# Fitting a helical minibinder to an Acidilobus DUF424 protein

The site on this DUF424 domain-containing protein from Acidilobus posed a mixed chemical problem. Its strands exposed aliphatic and aromatic side chains beside charged residues and backbone groups, so a binder had to cover greasy surface while accommodating polar neighbors.

Target sequence: MGSKLVYNIIRSESGTVLAVADAELLNRRFTREDGAVLEVNEEFFGDKVGDENDVLRHFDEADMIVLVGKRSVELAARLGLVAPGSEIVVGGVPYVQIFKSLMLG

Starting 78-residue binder: MSLEEKVKNDPKLLEAFFIQMEFLLKTFKGVDIEDPNDEVPEILAKSLFAEKGLETESEEFKILFRKLIKMFVERRKQ

The predicted pose of the binder on its target:
């Protein structure tokens, strides 16, 4: 059994966004030294609960993937999707945005 | 071709930048995207440009980034 992730698939005319977070981070807030606050809010991340395989099924359909938390970001990193220097760390929590549609040209 | 011209010729990149900044504002509180001391908006923009193979470490990029932020802010007023 892997640790659980929370995720949401947001479909619009502009494209599909897959938002993923480590489940234990849901509804928590993390603060940077400059006062900025990262919120892992339920509206954007908390629609569904699953394991890594459940989330991976949606990677190909997403135009943009947002990942919050060590486990969520490592999932994408294992697939080679996380560019060096793209992580933002807030209170020890990594945050990454990946734009898959731009890779297709 | 200048960096600005490359972005004008790639409307998907401009749209991605606007989506990126909109999502940033929805998930981060206390960020002033127009404040040059807030590092987060620029870090995200560099990552986006790097995915398209565009350079990110020049004065030209910094100038363009600030123009795109102004465009984003003006768009949201409508």
């Amino acid at each position: 059994m892997g640790s659980k992730l929370v995720y949401n698939i947001i479909r619009s005319e502009s494209g599909t966004v897959l938002a993923v977070a480590d489940a234990e981070l849901l509804n928590r807030r993390f603060t940077r030294e400059d006062g900025a606050v990262l919120e892992v809010n339920e509206e954007f991340f908390g629609d569904k609960v699953g394991d890594e395989n459940d989330v991976l099924r949606h990677f190909d359909e997403a135009d943009m993937i947002v990942l919050v938390g060590k486990r969520s970001v490592e999932l994408a990193a294992r697939l080679g999707l996380v560019a060096p220097g793209s992580e933002i760390v807030v209170g020890g929590v990594p945050y990454v945005q990946i734009f898959k549609s731009l890779m297709l040209g | 071709m200048s960096l600005e011209e490359k972005v004008k010729n790639d409307p998907k990149l401009l749209e991605a930048f606007f989506i990126q900044m909109e999502f940033l504002l929805k998930t981060f509180k206390g960020v002033d995207i127009e404040d040059p001391n807030d590092e987060v908006p620029e870090i995200l923009a560099k990552s986006l440009f790097a995915e398209k193979g565009l350079e990110t470490e020049s004065e030209e990029f910094k100038i363009l980034f600030r123009k795109l932020i102004k465009m984003f802010v003006e768009r949201r007023k409508q």

All structures and shifts in binding described here were computed predictions, and none was checked by experiment. Each step was made on the best design so far, called the reference, and compared with it. Changes always refer to the binder.

## Step 1: I43L

I43, in helix 3, rested against target I88. The change was predicted to be neutral. Leucine kept that contact, suggesting that the exact branching mattered little.

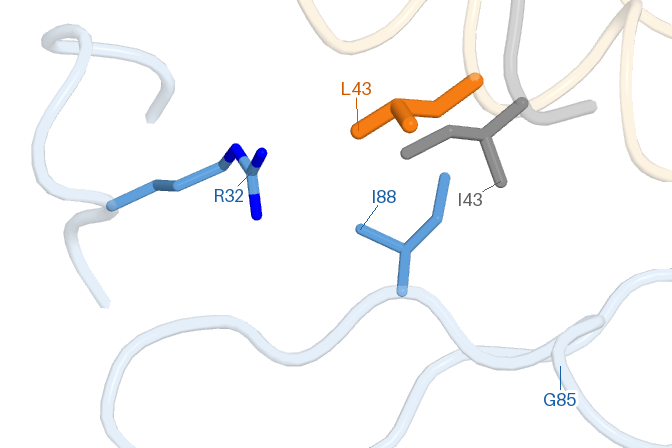
I43L near target R32, G85 and I88, with the old side chain gray, the new one orange and target residues blue. Each close-up shows one of several predicted models, with close polar atoms joined by dashes; the discussion ignores those that don't recur across predictions.

## Step 2: S47T

S47, a turn further along, lay against target S86. The modelled interface neither improved nor deteriorated. Threonine met the same residue, and its extra methyl found no new partner.

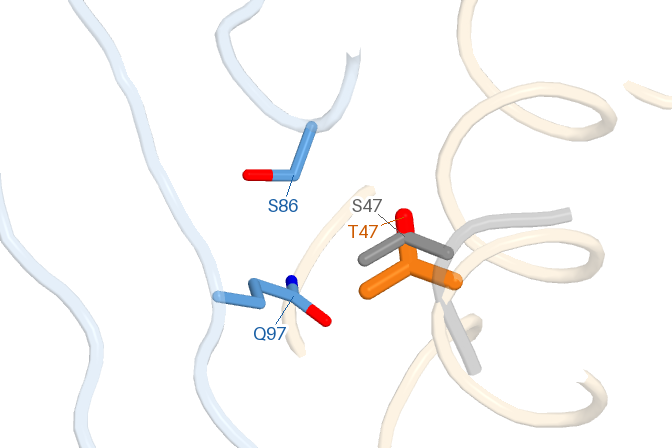
S47T beside target S86 and Q97.

## Step 3: E15D

E15, in helix 2, hydrogen-bonded to target S14. Shortening it left predicted binding about the same. Aspartate made no steady contact, so the bond was probably dispensable.

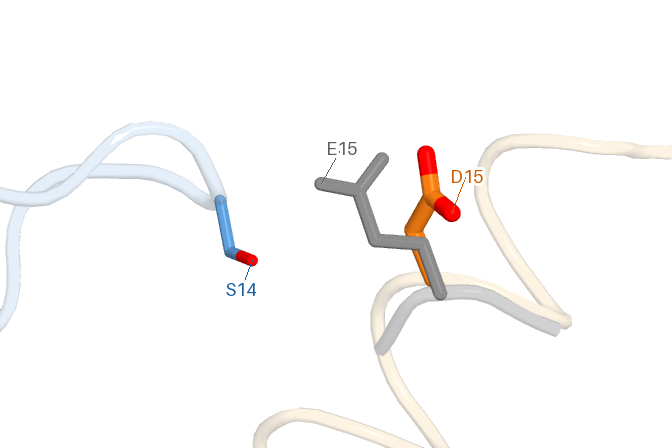
E15D near target S14.

## Step 4: L13S, A16L, L44Q and L48I

In helix 2, L13 grazed target L102 and A16 touched target F99 and L102. In helix 3, L44 covered target I88 and Q97, and L48 met target F99 and L102.

This variant was expected to be a weaker binder. L16 and I48 kept target F99 but lost L102, while Q44 hydrogen-bonded to the target backbone at S86 and Q97. Those bonds may not have repaid the lost hydrophobic packing, though no single change could be blamed.

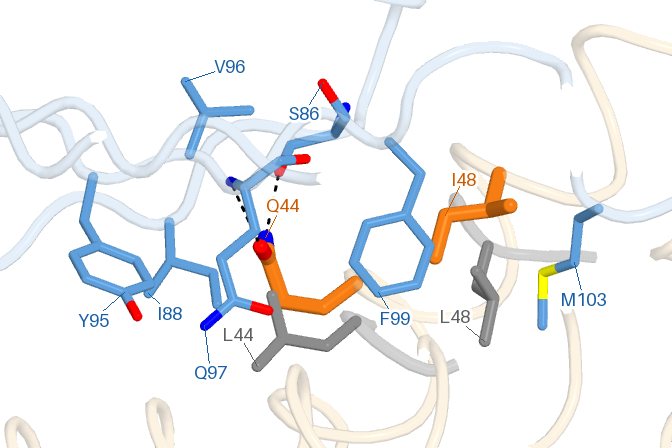
L44Q and L48I among target S86, I88, Q97 and F99.

## Step 5: K29W, I43E and E51M

Loop residue K29 made a backbone hydrogen bond with target V37 and leaned on target E39. In helix 3, I43 touched target I88, and E51 skimmed target Q97 and F99.

Together the changes were predicted to be neutral. W29 kept the backbone bond and hydrogen-bonded to target E39, E43 added a salt bridge to target R32, and M51 met target F99. These added contacts brought no evident net benefit.

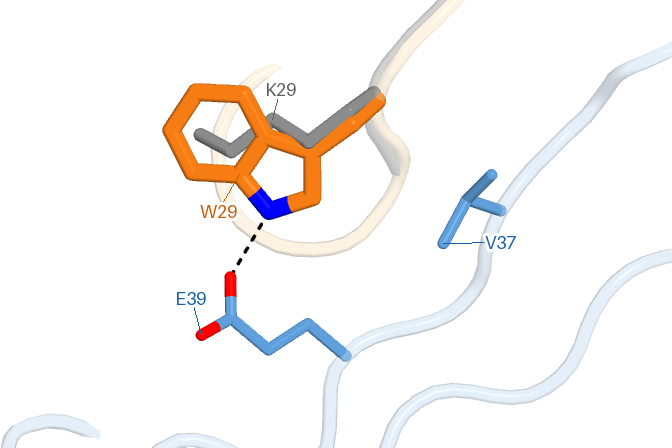
K29W beside target V37 and E39.

## Step 6: E51S

E51 lay just within reach of target Q97 and F99. Serine made no appreciable difference to predicted binding. It only brushed target F99 and S101, consistent with a peripheral position.

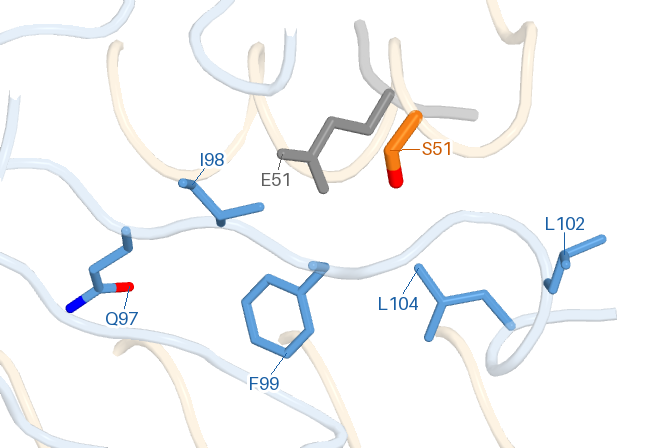
E51S near target Q97, F99 and L102.

## Step 7: D38Q

D38, in the loop before helix 3, held its negative charge close to target D34. The modelled interface improved, and this design became the reference. Glutamine hydrogen-bonded to the backbone of target D34, and binder F28 gained contact with target A36. Relief of repulsion between the two carboxylates was a likely reason.

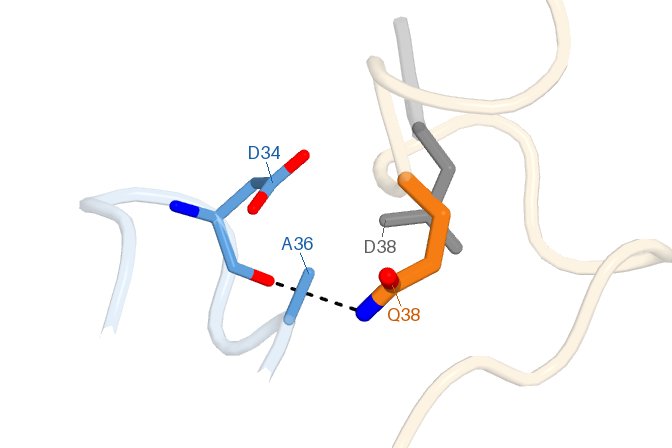
D38Q beside target D34 and A36.

## Step 8: K29Y

K29 paired with the backbone of target V37 and lay along target E39. Tyrosine was predicted to be strongly deleterious. It touched target A36 instead, and the backbone bond disappeared, as did one between binder Q20 and target Q97. Since tryptophan had been tolerated in step 5, lost pairing seemed a better explanation than aromatic bulk alone.

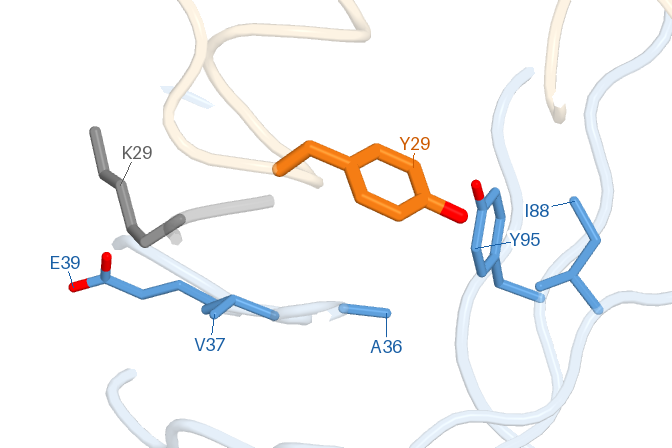
K29Y near target A36, V37 and E39.

## Step 9: A50S

A50, in helix 3, had no lasting contact with the target. The prediction was neutral. Serine made none either, which probably explained the indifference.

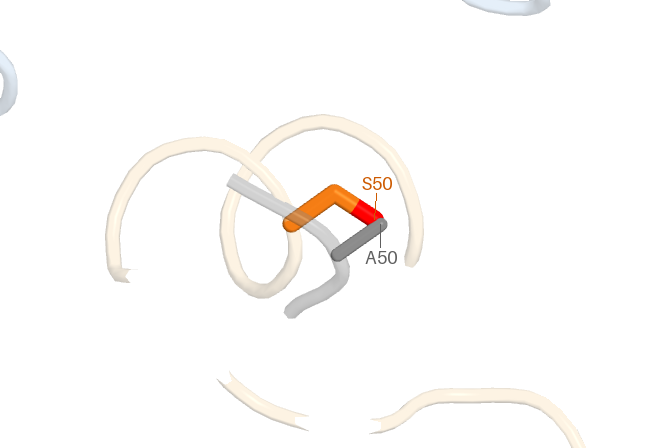
A50S, with no target residue close enough to draw.

## Step 10: L24M, G30N and V40I

L24 in helix 2 grazed target Y95 and Q97, loop residue G30 grazed target G35, and V40 in helix 3 sat against target R32 and I88.

The combination was expected to be a stronger binder and was carried forward. N30 hydrogen-bonded to the backbone of target G35, while M24 and I40 kept the same partners. Binder L48 and K52 reached target L104, although Q38 lost its bond to target D34. The gain could not be assigned to one change.

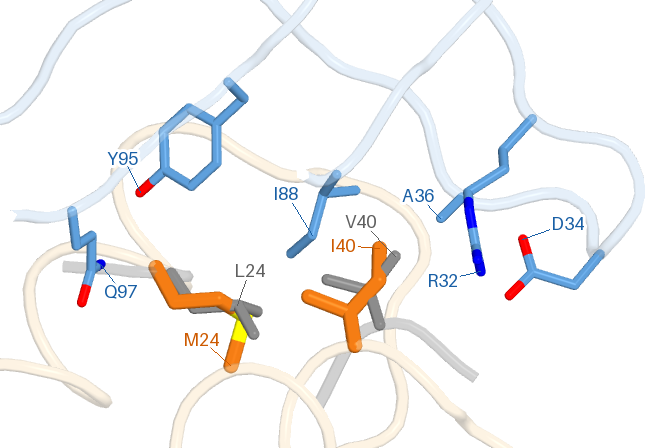
V40I and L24M among target R32, I88, Y95 and Q97.

## Step 11: K12E, Q20V, F28S and E39I

In helix 2, K12 brushed the target's C-terminus, and Q20 hydrogen-bonded to target Q97 and touched target F99. Loop residue F28 nestled against target L38, V90 and Y95. Binder E39, in helix 3, formed a salt bridge with target R32.

The modelled interface deteriorated sharply, and the binder could no longer be placed reliably. Removing an aromatic anchor along with several polar interactions was plausibly too much, but their separate costs remained unknown.

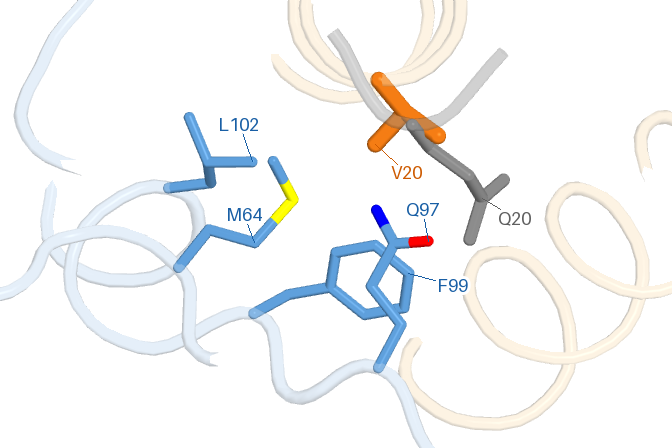
Q20V with target M64, Q97, F99 and L102.

## Step 12: A16I

A16 offered only a methyl group to target F99. The change was predicted to be beneficial and joined the reference. Isoleucine stayed on that ring, while binder K12 gained a salt bridge to target D63, Q20 reached target M64 and F23 reached target A19. Fuller coverage of the ring may have helped. Leucine here, in step 4, had come with three other changes and was not a clean comparison.

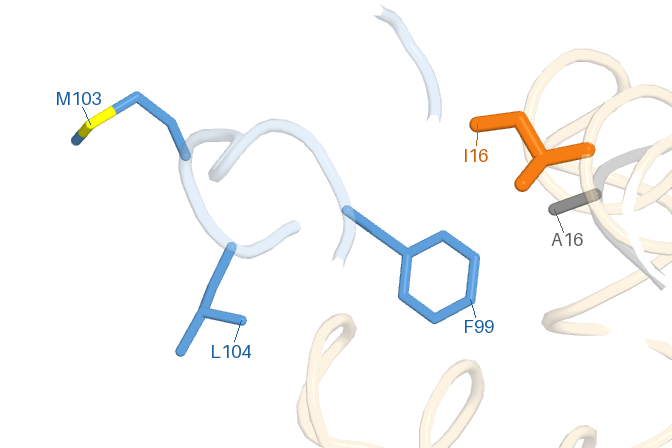
A16I near target F99, M103 and L104.

## Step 13: L44N

L44 lay across target I88 and Q97. With asparagine, the design was expected to be a much weaker binder. N44 only skimmed those residues and target S86 and Y95. Together with glutamine in step 4, this suggested that an amide could not replace leucine's nonpolar packing.

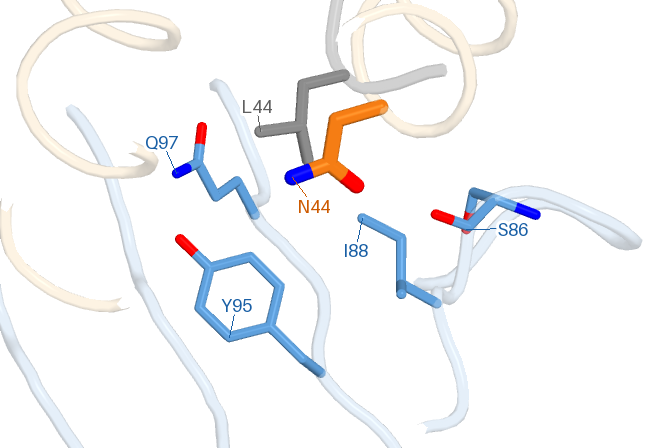
L44N among target S86, I88, Y95 and Q97.

## Step 14: T27Y

T27, at the end of helix 2, shared a backbone hydrogen bond with target E39 and touched target F45. A large deterioration of the modelled interface followed. Tyrosine contacted target F44, F45, V66 and Y95, but binder K12, I19 and Q20 lost contacts with target D63, S14 and M64, respectively. The ring may have made room for itself by displacing the helix.

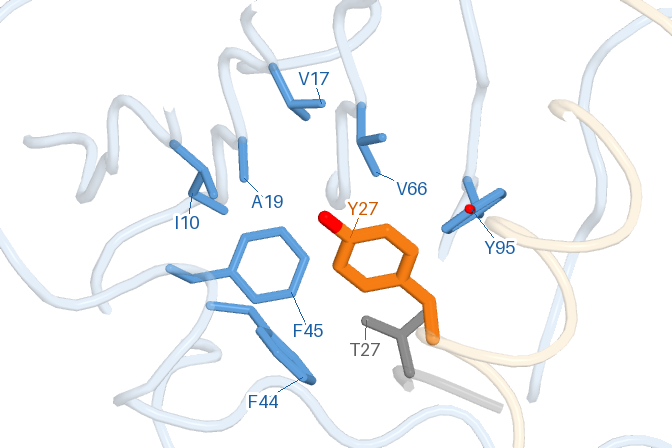
T27Y among target F44, F45, V66 and Y95.

## Step 15: K8M, F23L, N30G and I40V

K8, in helix 1, had no steady target partner. F23, in helix 2, covered target V17, A19, F44, F45, M64 and V66. N30 bonded to target G35 and I40 touched target R32 and I88, and both were returned to their starting identities.

The set was predicted to be beneficial and became the reference. L23 contacted target V17, F44, M64, V66 and F99, and binder Q20 regained its backbone hydrogen bond with target Q97. M8 stayed off the interface, G30 lost the bond, and V40 kept only target R32. Leucine may have let helix 2 settle differently, but its effect was not isolated.

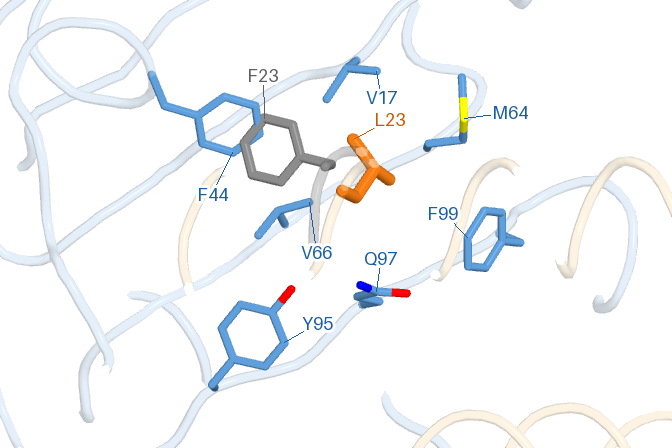
F23L among target V17, F44, M64, V66 and F99.

## Step 16: G30N

G30 lightly touched target G35 and A36. On its own, asparagine was predicted to be neutral. It restored the bond to the backbone of target G35, while binder L23 lost target M64. That bond apparently offered little net gain in this background.

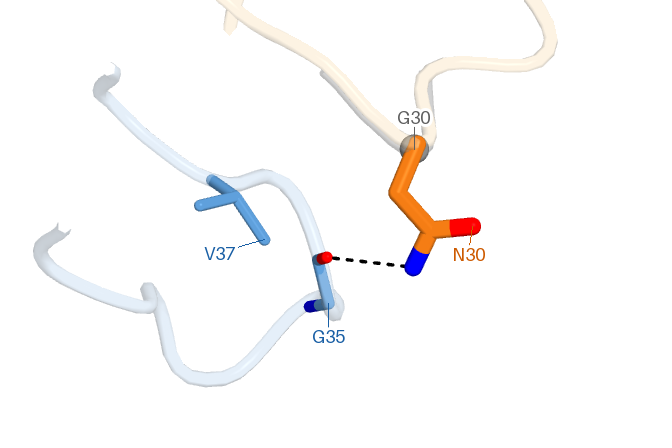
G30N near target G35 and V37.

## Step 17: K29R

K29 still paired with target V37 and rested on target E39. Expected binding stayed level. Arginine preserved both contacts and added a salt bridge to the same glutamate, perhaps too exposed to water to contribute much.

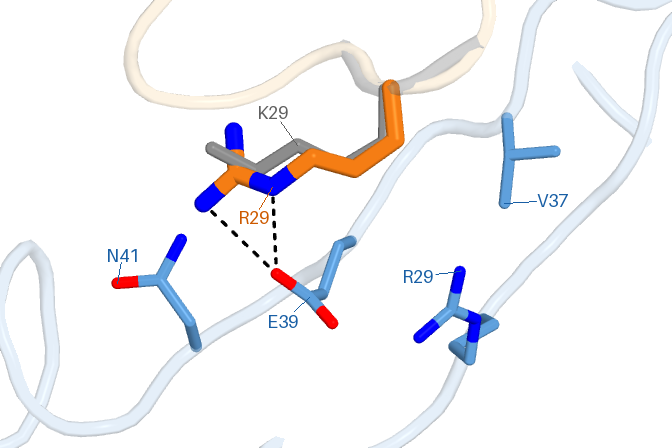
Binder K29R beside the target's own R29, V37, E39 and N41.

## Step 18: V40K

V40 sat against target R32. The change was predicted to be highly deleterious. Lysine formed a salt bridge with target D34 and touched target I88, but binder V31 lost target A36 and Q38 lost its bond to target D34. A long, charged side chain probably disturbed a spot that had accommodated both valine and isoleucine.

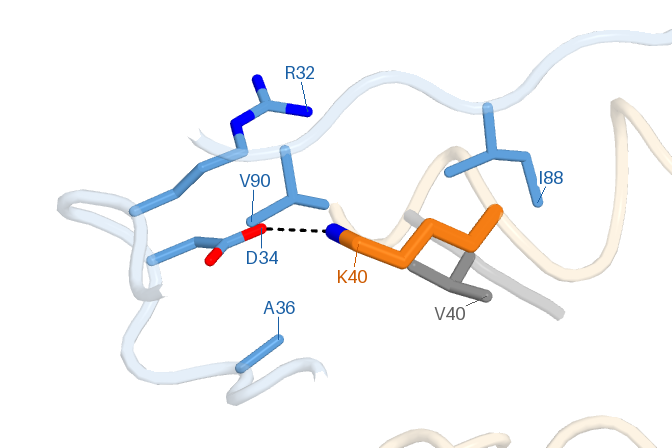
V40K among target R32, D34, A36 and I88.

## The final design

The best design was the one from step 15, carrying K8M, A16I, F23L, L24M and D38Q. It was expected to be a much stronger binder than the start, and its interface was modelled with confidence.

Final sequence: MSLEEKVMNDPKLLEIFFIQMELMLKTFKGVDIEDPNQEVPEILAKSLFAEKGLETESEEFKILFRKLIKMFVERRKQ

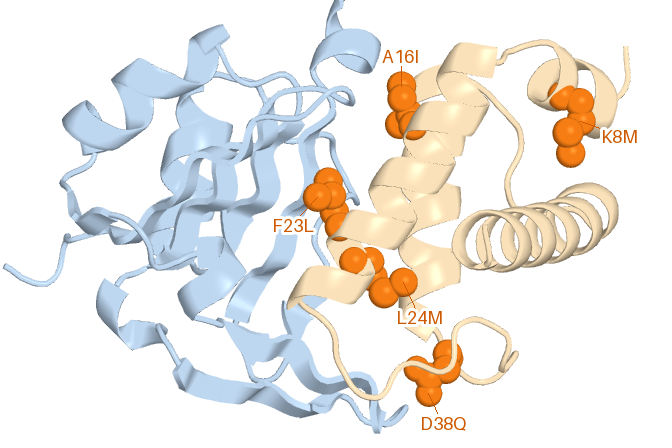
The final complex, with the target pale blue, the binder pale orange and side chains that differ from the start as orange spheres.

## What this target wants from a binder

The predictions favored a hydrophobic face of moderate-sized side chains: isoleucine at binder position 16 against target F99, and leucine at 44 against target I88 and Q97. The best design also placed L23 over target V17, M64 and V66, F28 against target L38, V90 and Y95, and polar Q20 beside target Q97, although none of these was tested alone.

Along the target strand containing V37 and E39, the models favored intact backbone pairing, with a small residue such as threonine at binder position 27 and lysine or arginine at 29. Near target R32 and D34, they preferred neutral glutamine at binder position 38 and valine or isoleucine at 40. Positions 15, 30, 43, 47, 50 and 51 tolerated the changes tried.

The predictions argued against aspartate at 38, an amide at 44, lysine at 40, and tyrosine at 27 or 29. An extra hydrogen bond or salt bridge often brought no predicted gain, and it did not rescue designs that lost existing packing.